# A nanobody against a halobacterial output domain

The starting design is a 112-residue nanobody, modelled against a halobacterial output domain-containing protein from Haloarchaeobius.

Target sequence: MAVGTSSGRHAHLSAREVETVPADVTALRHVDQLDDEAFDQFRGLVDGDTVNVQPAEEAPFEDGEVIVHTAYYRVTLR

Starting nanobody: EVQLVESGGGLVQAGGSLRLSCVASGITVERSALAWYRQPPGNERDWVATIVFGFILYADSVKGRFTVSRDNAKNTLYLQMNSLEPEDTATYYCWDHDRQIWGQGTLVTVSS

Folding the sequences together gives this model.
Amino acid sequence: MAVGTSSGRHAHLSAREVETVPADVTALRHVDQLDDEAFDQFRGLVDGDTVNVQPAEEAPFEDGEVIVHTAYYRVTLR
Amino acid sequence: EVQLVESGGGLVQAGGSLRLSCVASGITVERSALAWYRQPPGNERDWVATIVFGFILYADSVKGRFTVSRDNAKNTLYLQMNSLEPEDTATYYCWDHDRQIWGQGTLVTVSS
């Protein structure tokens, strides 16, 4: 029957440092373009945490997006 | 030896325009991740704009007023500044992201 996503859909955010911006990148922002909420999540991602966002539609990043900070960080949304 | 040399700063009245240049050597501006930063008197350096690959990003405070461009033949990055405000008064720096190299800066003073 229904495949169980529990109460509300989730998205899992992670990030990894990349040496250059990938050629297939579709979205790119500077860290200073992030609002306070997105920046707080970004700090966790840089520390290696996976961040759970509910509902998934409110994730403040796009899958494959690159954030320019002291390094380049590619965000993955699952 | 990578060098970034900014020029074009000066005194301008509010509402005026100014174009800054950043002449690069040791890198090619076409293939480099470059940025403009500014340091207002007595404050930290603030991000202004970044050009990297096919993307140009602007700080909210300058969107619609400032434009980044480059001249690959002259190996030069430009910052066109329009509708200048006293709050734009700062030393403006060119920065190479990947090499972590700053230029020496050029002073812009906007009088009210």
């Amino acid at each position: 029957m229904a495949v169980g996503t529990s109460s509300g859909r989730h998205a899992h955010l992670s990030a990894r440092e990349v040496e250059t911006v990938p050629a297939d990148v579709t979205a790119l922002r500077h860290v200073d373009q992030l609002d306070d909420e997105a920046f707080d999540q970004f700090r966790g991602l840089v520390d290696g945490d996976t961040v759970n966002v509910q509902p998934a539609e409110e994730a403040p990043f796009e899958d494959g997006e690159v954030i320019v900070h002291t390094a380049y960080y590619r965000v993955t949304l699952r | 030896e990578v060098q970034l040399v900014e020029s074009g700063g000066g005194l301008v009245q509010a509402g005026g325009s100014l174009r800054l240049s950043c002449v690069a050597s040791g890198i090619t501006v076409e293939r480099s991740a470059l940025a403009w930063y500014r340091q207002p008197p007595g404050n930290e350096r603030d991000w202004v704009a970044t050009i990297v690959f096919g993307f140009i990003l602007y700080a909210d405070s300058v969107k619609g007023r400032f434009t980044v461009s480059r001249d690959n033949a002259k190996n030069t990055l430009y910052l066109q500044m329009n509708s200048l405000e006293p709050e734009d008064t700062a030393t403006y720096y060119c920065w190479d992201h990947d090499r972590q190299i700053w230029g020496q800066g050029t002073l812009v003073t906007v009088s009210s």

Residues are numbered sequentially along each chain, without an antibody numbering scheme. Every structure and binding effect here is computed, and none is measured.

The nanobody's CDR2 loop lies along a target strand and the loop leading into it. V52 touches target L28, F53 touches V21, F55 covers V25, A27 and L28, and L57 runs along L28, R29 and H30. From the framework, Y37 hydrogen-bonds to target H30, while W47 rests against H30, D32 and Q33. In CDR3, H97 and D98 both hydrogen-bond to target Y72.

Each mutant is built on the current lead, the best design so far, and compared with it. The starting design holds that place first.

## The CDR2 face and H97

What does T50P/F53Y/L57M do? Binder T50 grazes target H30, F53 touches V21, and L57 follows the strand from L28 to H30.

Result: Predicted binding is greatly reduced, and the nanobody cannot be placed reliably. Proline may disturb the backbone at position 50, but the three effects cannot be separated.

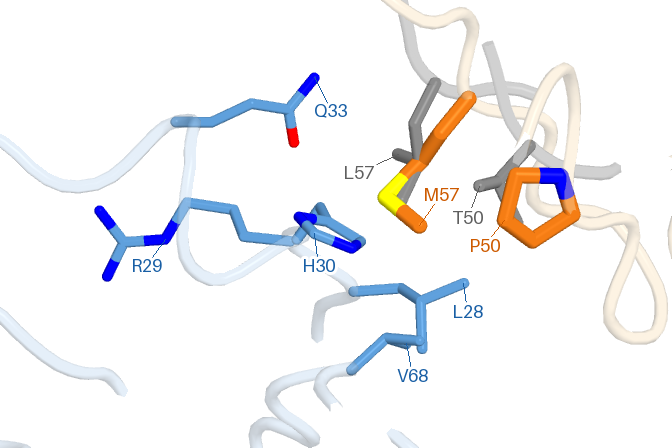
L57M and T50P are shown near target L28, R29, H30, Q33 and V68, with old side chains gray, new ones orange and target residues blue. Only one of the repeated predictions is pictured each time, with dashes for its possible hydrogen bonds; the discussion ignores those that don't recur across predictions.

How does F55V/L57T/H97L fare? Binder F55 and L57 cover the target strand, while H97 touches A71 and Y72 and hydrogen-bonds to Y72 and the H69 backbone.

Result: The modelled interface deteriorates sharply, leaving no dependable binding position. Leucine cannot make histidine's side-chain hydrogen bonds, and the smaller CDR2 residues probably cover less of the strand.

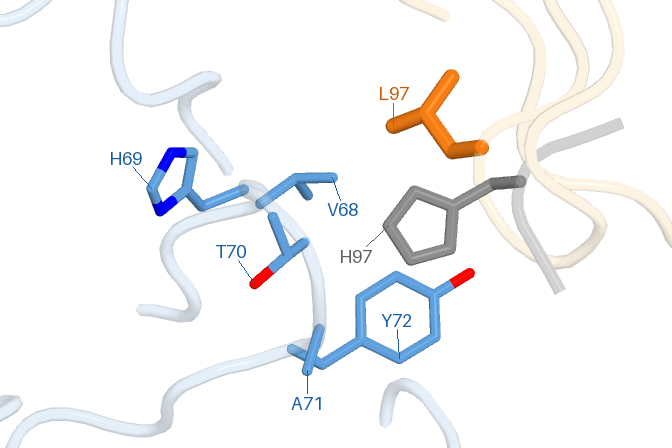
H97L is shown with target V68, H69, T70, A71 and Y72.

What about F53Y/F55L/Y58W? Binder F53 meets target V21, F55 spans V25, A27 and L28, and Y58 only brushes Q33.

Result: The calculation strongly disfavors this mutant and leaves its placement uncertain. Losing the flat ring at 55 could matter, as could either other change.

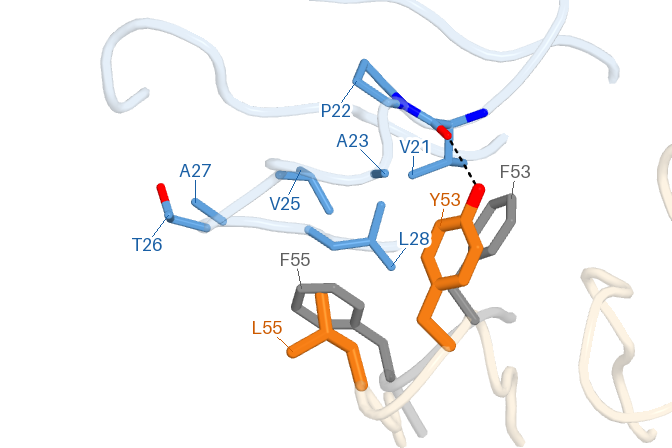
F55L and F53Y appear beside target V21, P22, A23 and V25 through L28.

What happens with V52I/L57Q/Y58L? Binder V52 and L57 both touch target L28, with L57 continuing to H30 and Y58 skimming Q33.

Result: Predicted affinity decreases greatly, and no trustworthy complex emerges. Polar glutamine may be a poor partner for target L28, though it is not tested alone.

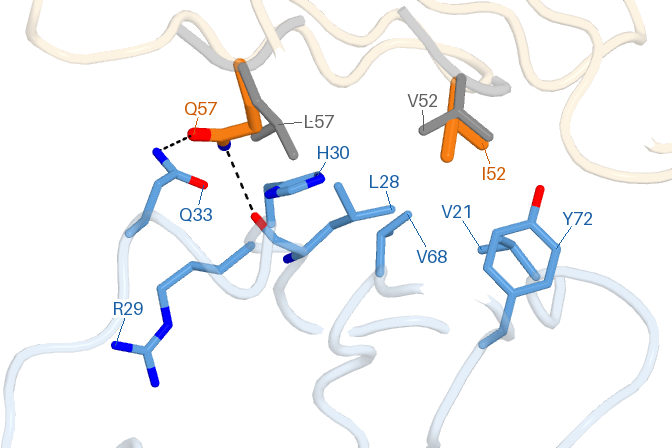
L57Q and V52I are drawn among target V21, L28, R29, H30, Q33, V68 and Y72.

How does V52Y/F53L/H97T compare? Binder V52 and F53 contact target L28 and V21 respectively, and H97 bridges the H69 backbone and Y72.

Result: It is inferior by the score, with no reliable placement. Threonine may be too short to form that bridge, but the CDR2 replacements could also be responsible.

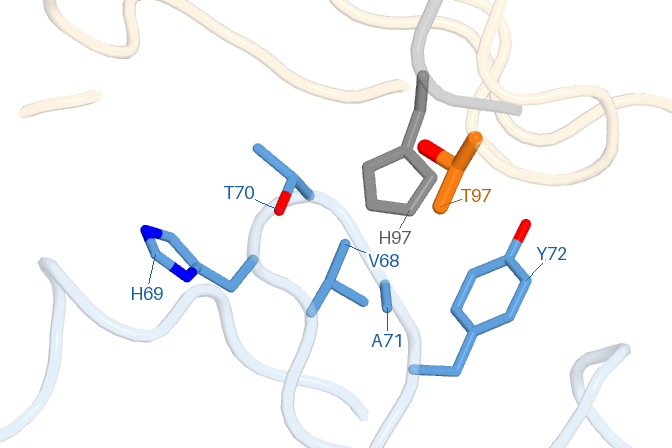
H97T is shown against the target segment from V68 to Y72.

## Around target V21, L28 and Y72

What does V52Y do alone? The binder's small valine touches target L28.

Result: Predicted binding is reduced, and the model again settles on no convincing arrangement. Tyrosine may be hard to accommodate among the starting design's neighboring residues, though there are no dependable contacts to show why.

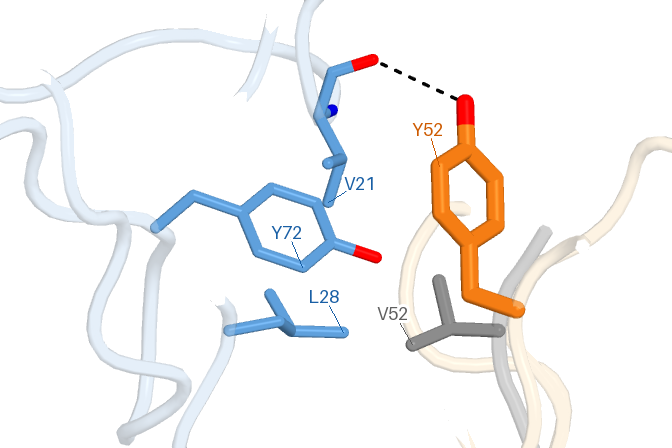
V52Y is shown with target V21, L28 and Y72.

And A33F? Binder A33, in CDR1, makes only glancing contact with target Y72.

Result: Predicted affinity decreases. F33 rests against target V21 and Y72, and binder V52 now reaches V21 too. These added contacts do not explain the decline, and they show that touching more of the target need not mean a better fit.

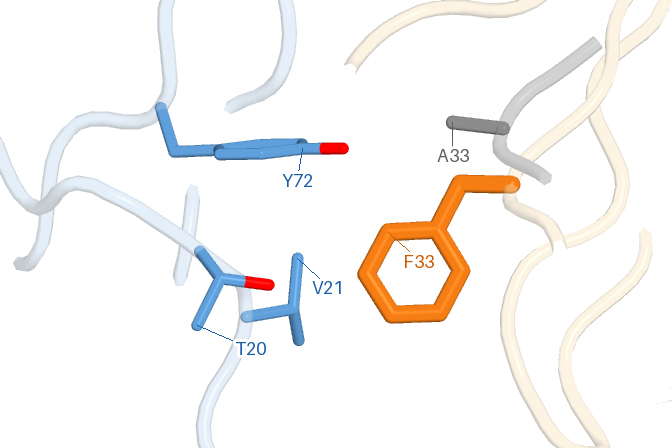
A33F is drawn beside target T20, V21 and Y72.

How does the strand take T50R/F55L/L57F? Binder T50 lies lightly against target H30, while F55 and L57 meet the target on either side of L28.

Result: The modelled interface deteriorates greatly, and its geometry is uncertain. Arginine and phenylalanine may crowd the area near target H30, although F55L could contribute too.

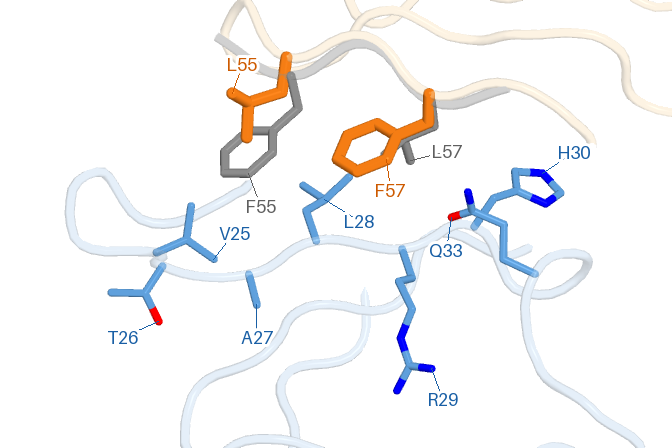
L57F and F55L, laid onto the earlier design's pose, are shown along target V25 through H30 and Q33.

What comes of A33L/V52Y/G54Q? Binder A33 grazes target Y72, V52 touches L28, and G54 has no lasting target contact.

Result: Predicted binding is greatly improved, and this mutant becomes the current lead. L33 sits against target Y72, and Y52 spans V21 and L28, while F53 loses its contact with V21. Q54, like the glycine, has no lasting target contact.

Since V52Y alone is disfavored, the tyrosine appears to need one or both of its companions. L33 may complete a hydrophobic cluster around it, or Q54 may change the loop's shape.

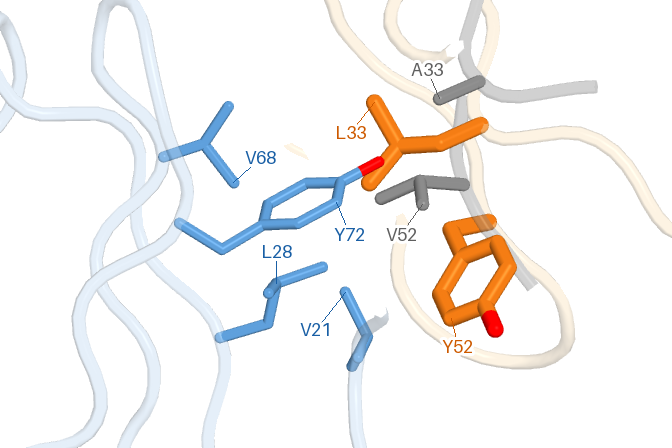
V52Y and A33L are shown among target V21, L28, V68 and Y72.

What does L33H/L57V/Y58W do to this lead? Binder L33 leans on target Y72, L57 now contacts L28 and R29, and Y58 brushes Q33.

Result: The mutant is far inferior by the score and cannot be positioned with confidence. Histidine may be too polar for position 33, or valine too short at 57.

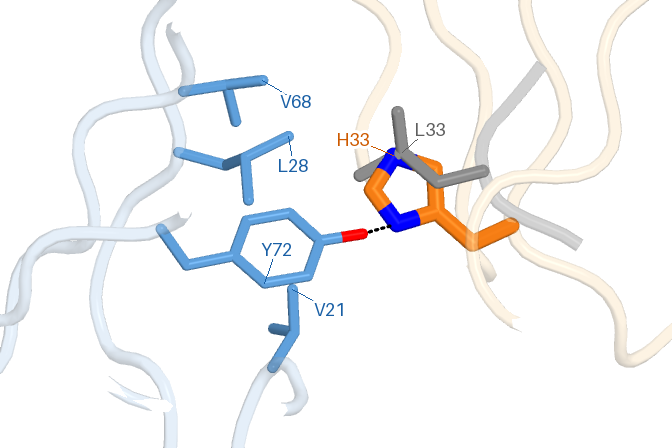
L33H is drawn with target V21, L28, V68 and Y72.

## CDR3 and the strand contacts

What follows from D98F? Binder D98 lies against target Y72 and hydrogen-bonds to it.

Result: Predicted affinity decreases sharply. F98 touches target V21 and Y72 and has a backbone hydrogen bond with Y72. Elsewhere, binder L33 reaches V21, Y52 bonds to the V21 backbone, and F53 touches A23. However, H97 loses its hydrogen bonds to the H69 backbone and Y72, along with its A71 contact. The bulky ring probably disrupts a polar arrangement worth more than the new contacts.

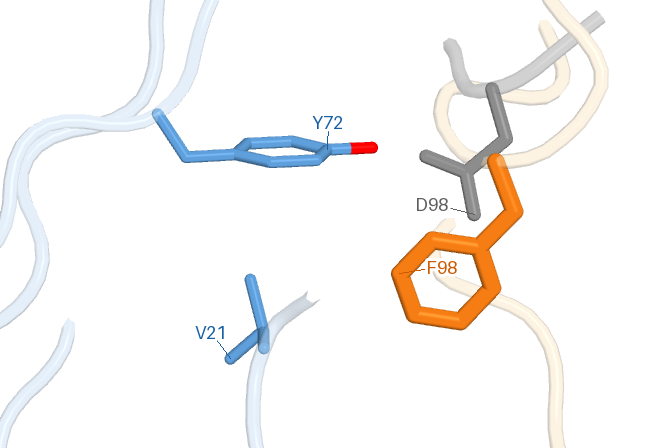
D98F is shown beside target V21 and Y72.

How about T50F/F55V/H97W? Binder T50 skims target H30, F55 covers V25, A27 and L28, and H97 bonds to the H69 backbone and Y72.

Result: This combination is strongly disfavored by the calculation, which finds no reliable placement. Tryptophan is larger than histidine and lacks its acceptor nitrogen, so it may not fit the same site, but the other replacements cloud the cause.

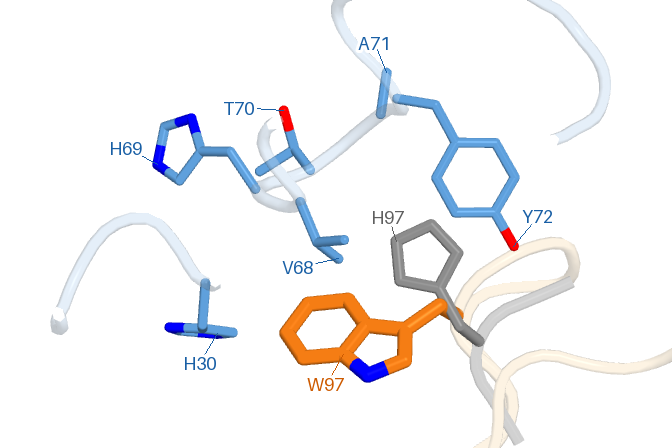
H97W appears with target H30 and V68 through Y72.

What does Y58I do by itself? Binder Y58 makes only marginal contact with target Q33.

Result: Predicted binding is essentially unchanged, and the current lead stays. I58 brushes Q33 just as lightly, suggesting that the aromatic ring contributes little here.

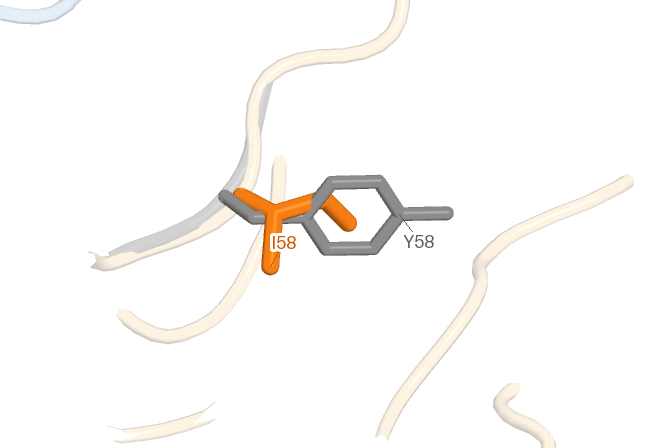
Y58I is shown with no target residue close enough to be drawn.

## Position 52 and its CDR2 neighbors

What is the effect of Y52D/L57I/D98S? Binder Y52 spans target V21 and L28, L57 touches L28 and R29, and D98 bonds to Y72.

Result: Predicted binding is greatly reduced, with no credible arrangement of the pair. A charge between the hydrophobic target residues V21 and L28 is plausibly costly, though the other changes may add to the loss.

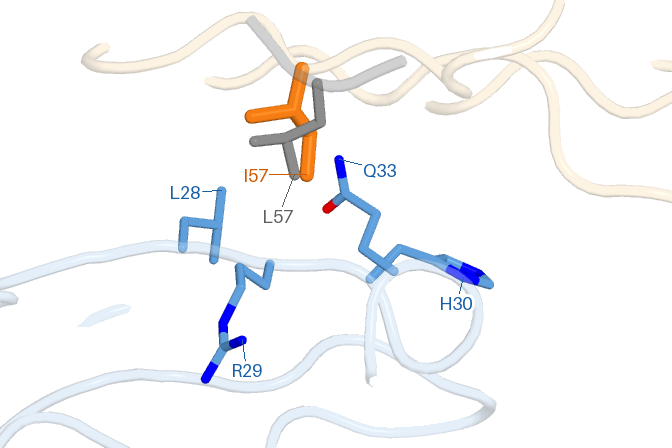
L57I is drawn near target L28, R29, H30 and Q33.

And Y52I alone, at the binder position that contacts both target V21 and L28?

Result: The modelled interface deteriorates greatly. I52 keeps the L28 contact but does not reach V21. Binder F53 returns to V21 and F55 gains target T26, evidently without making up the difference. With L33 and Q54 present, tyrosine's longer reach appears important.

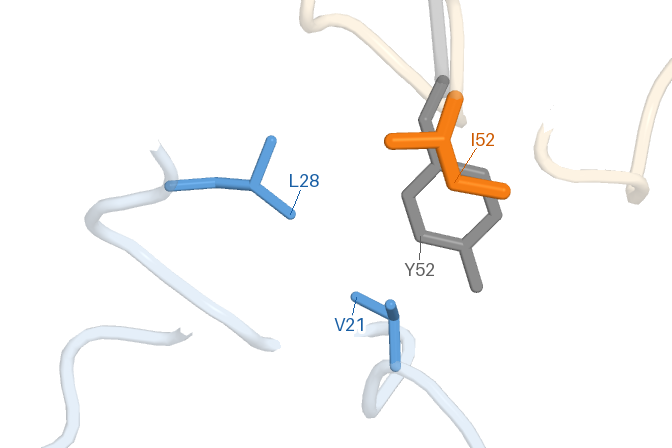
Y52I is shown with target V21 and L28.

How does F55H fare? The binder's phenylalanine lies over target V25, A27 and L28.

Result: Predicted affinity increases, making this the current lead. H55 keeps the V25 and L28 contacts, gives up A27, and hydrogen-bonds to the V25 backbone. Binder Y52 also gains a hydrogen bond to the V21 backbone and contacts with P22 and A23. Histidine probably suits this spot because it retains a flat ring while offering a polar partner to the target's loop.

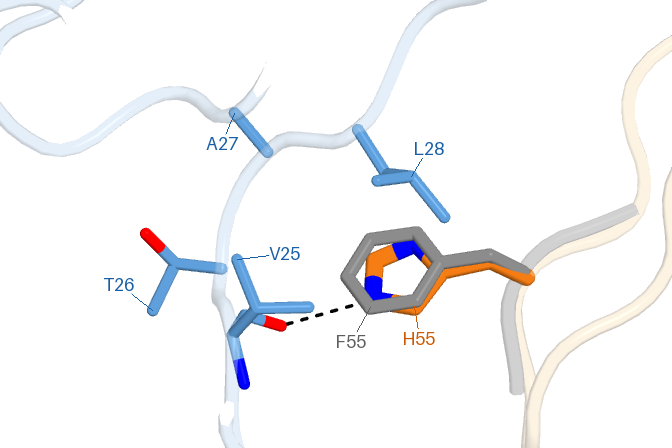
F55H is shown along target V25, T26, A27 and L28.

What does F53R/L57P/Y58K bring? Binder F53 now touches target A23, L57 contacts L28 and R29, and Y58 grazes Q33.

Result: The calculation disfavors it, so the lead is retained. R53 still touches A23, and K58 forms a backbone hydrogen bond with Q33. P57, however, only brushes L28 and Q33, and binder Y52 loses A23. Weaker coverage of the strand is a likely cause, though it is not isolated.

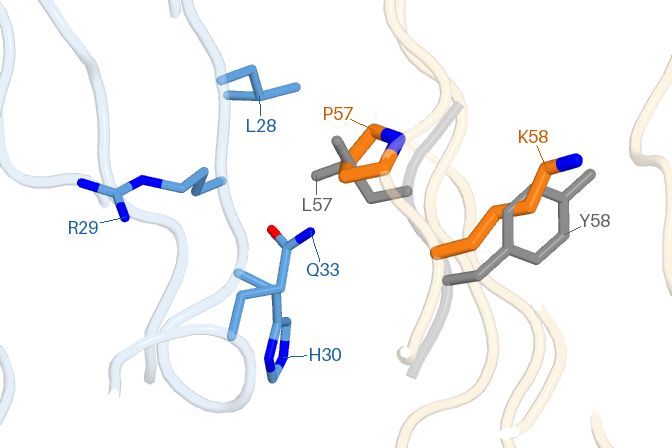
L57P and Y58K are drawn near target L28, R29, H30 and Q33.

## What the target asks of a binder

The best design overall carries A33L/V52Y/G54Q/F55H. It is far superior to the start by the score, and its interface is confidently predicted.

Final nanobody: EVQLVESGGGLVQAGGSLRLSCVASGITVERSLLAWYRQPPGNERDWVATIYFQHILYADSVKGRFTVSRDNAKNTLYLQMNSLEPEDTATYYCWDHDRQIWGQGTLVTVSS

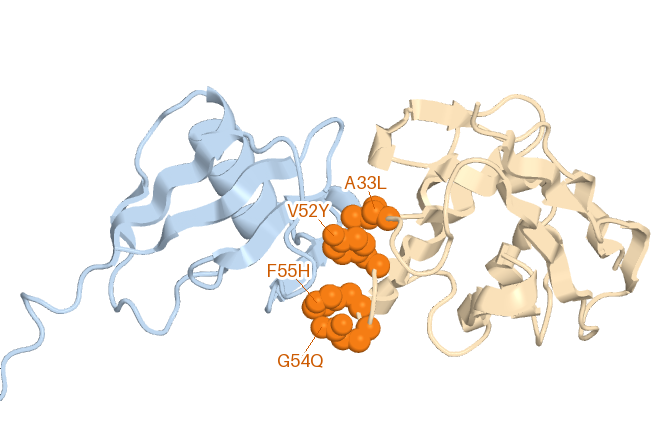
The whole final complex is shown with the target pale blue, the binder pale orange and side chains that differ from the start as orange spheres.

The predictions favor tyrosine at binder position 52, reaching from target L28 to the V21–A23 loop, when it is accompanied by L33 and Q54. Leucine at 33 supplies a medium-sized hydrophobic contact with target V68 and Y72, while the role of Q54 is unresolved. At 55, they favor histidine, a ring that can also bond to the target's V25 backbone.

They also favor keeping the polar CDR3 pair, with H97 bonded to the target's H69 backbone and both H97 and D98 bonded to Y72. Binder L57 covers target L28 and R29, and every mutant replacing it is disfavored, although each carries other changes. Framework Y37 and W47 hold the region around target H30 and are never varied. Position 58 is peripheral and tolerates isoleucine.

The predictions argue against phenylalanine at 98, phenylalanine at 33 in the starting design, and isoleucine or an unaccompanied tyrosine at 52. They favor hydrophobic contacts that fit together while preserving the hydrogen bonds to the target's backbone and Y72.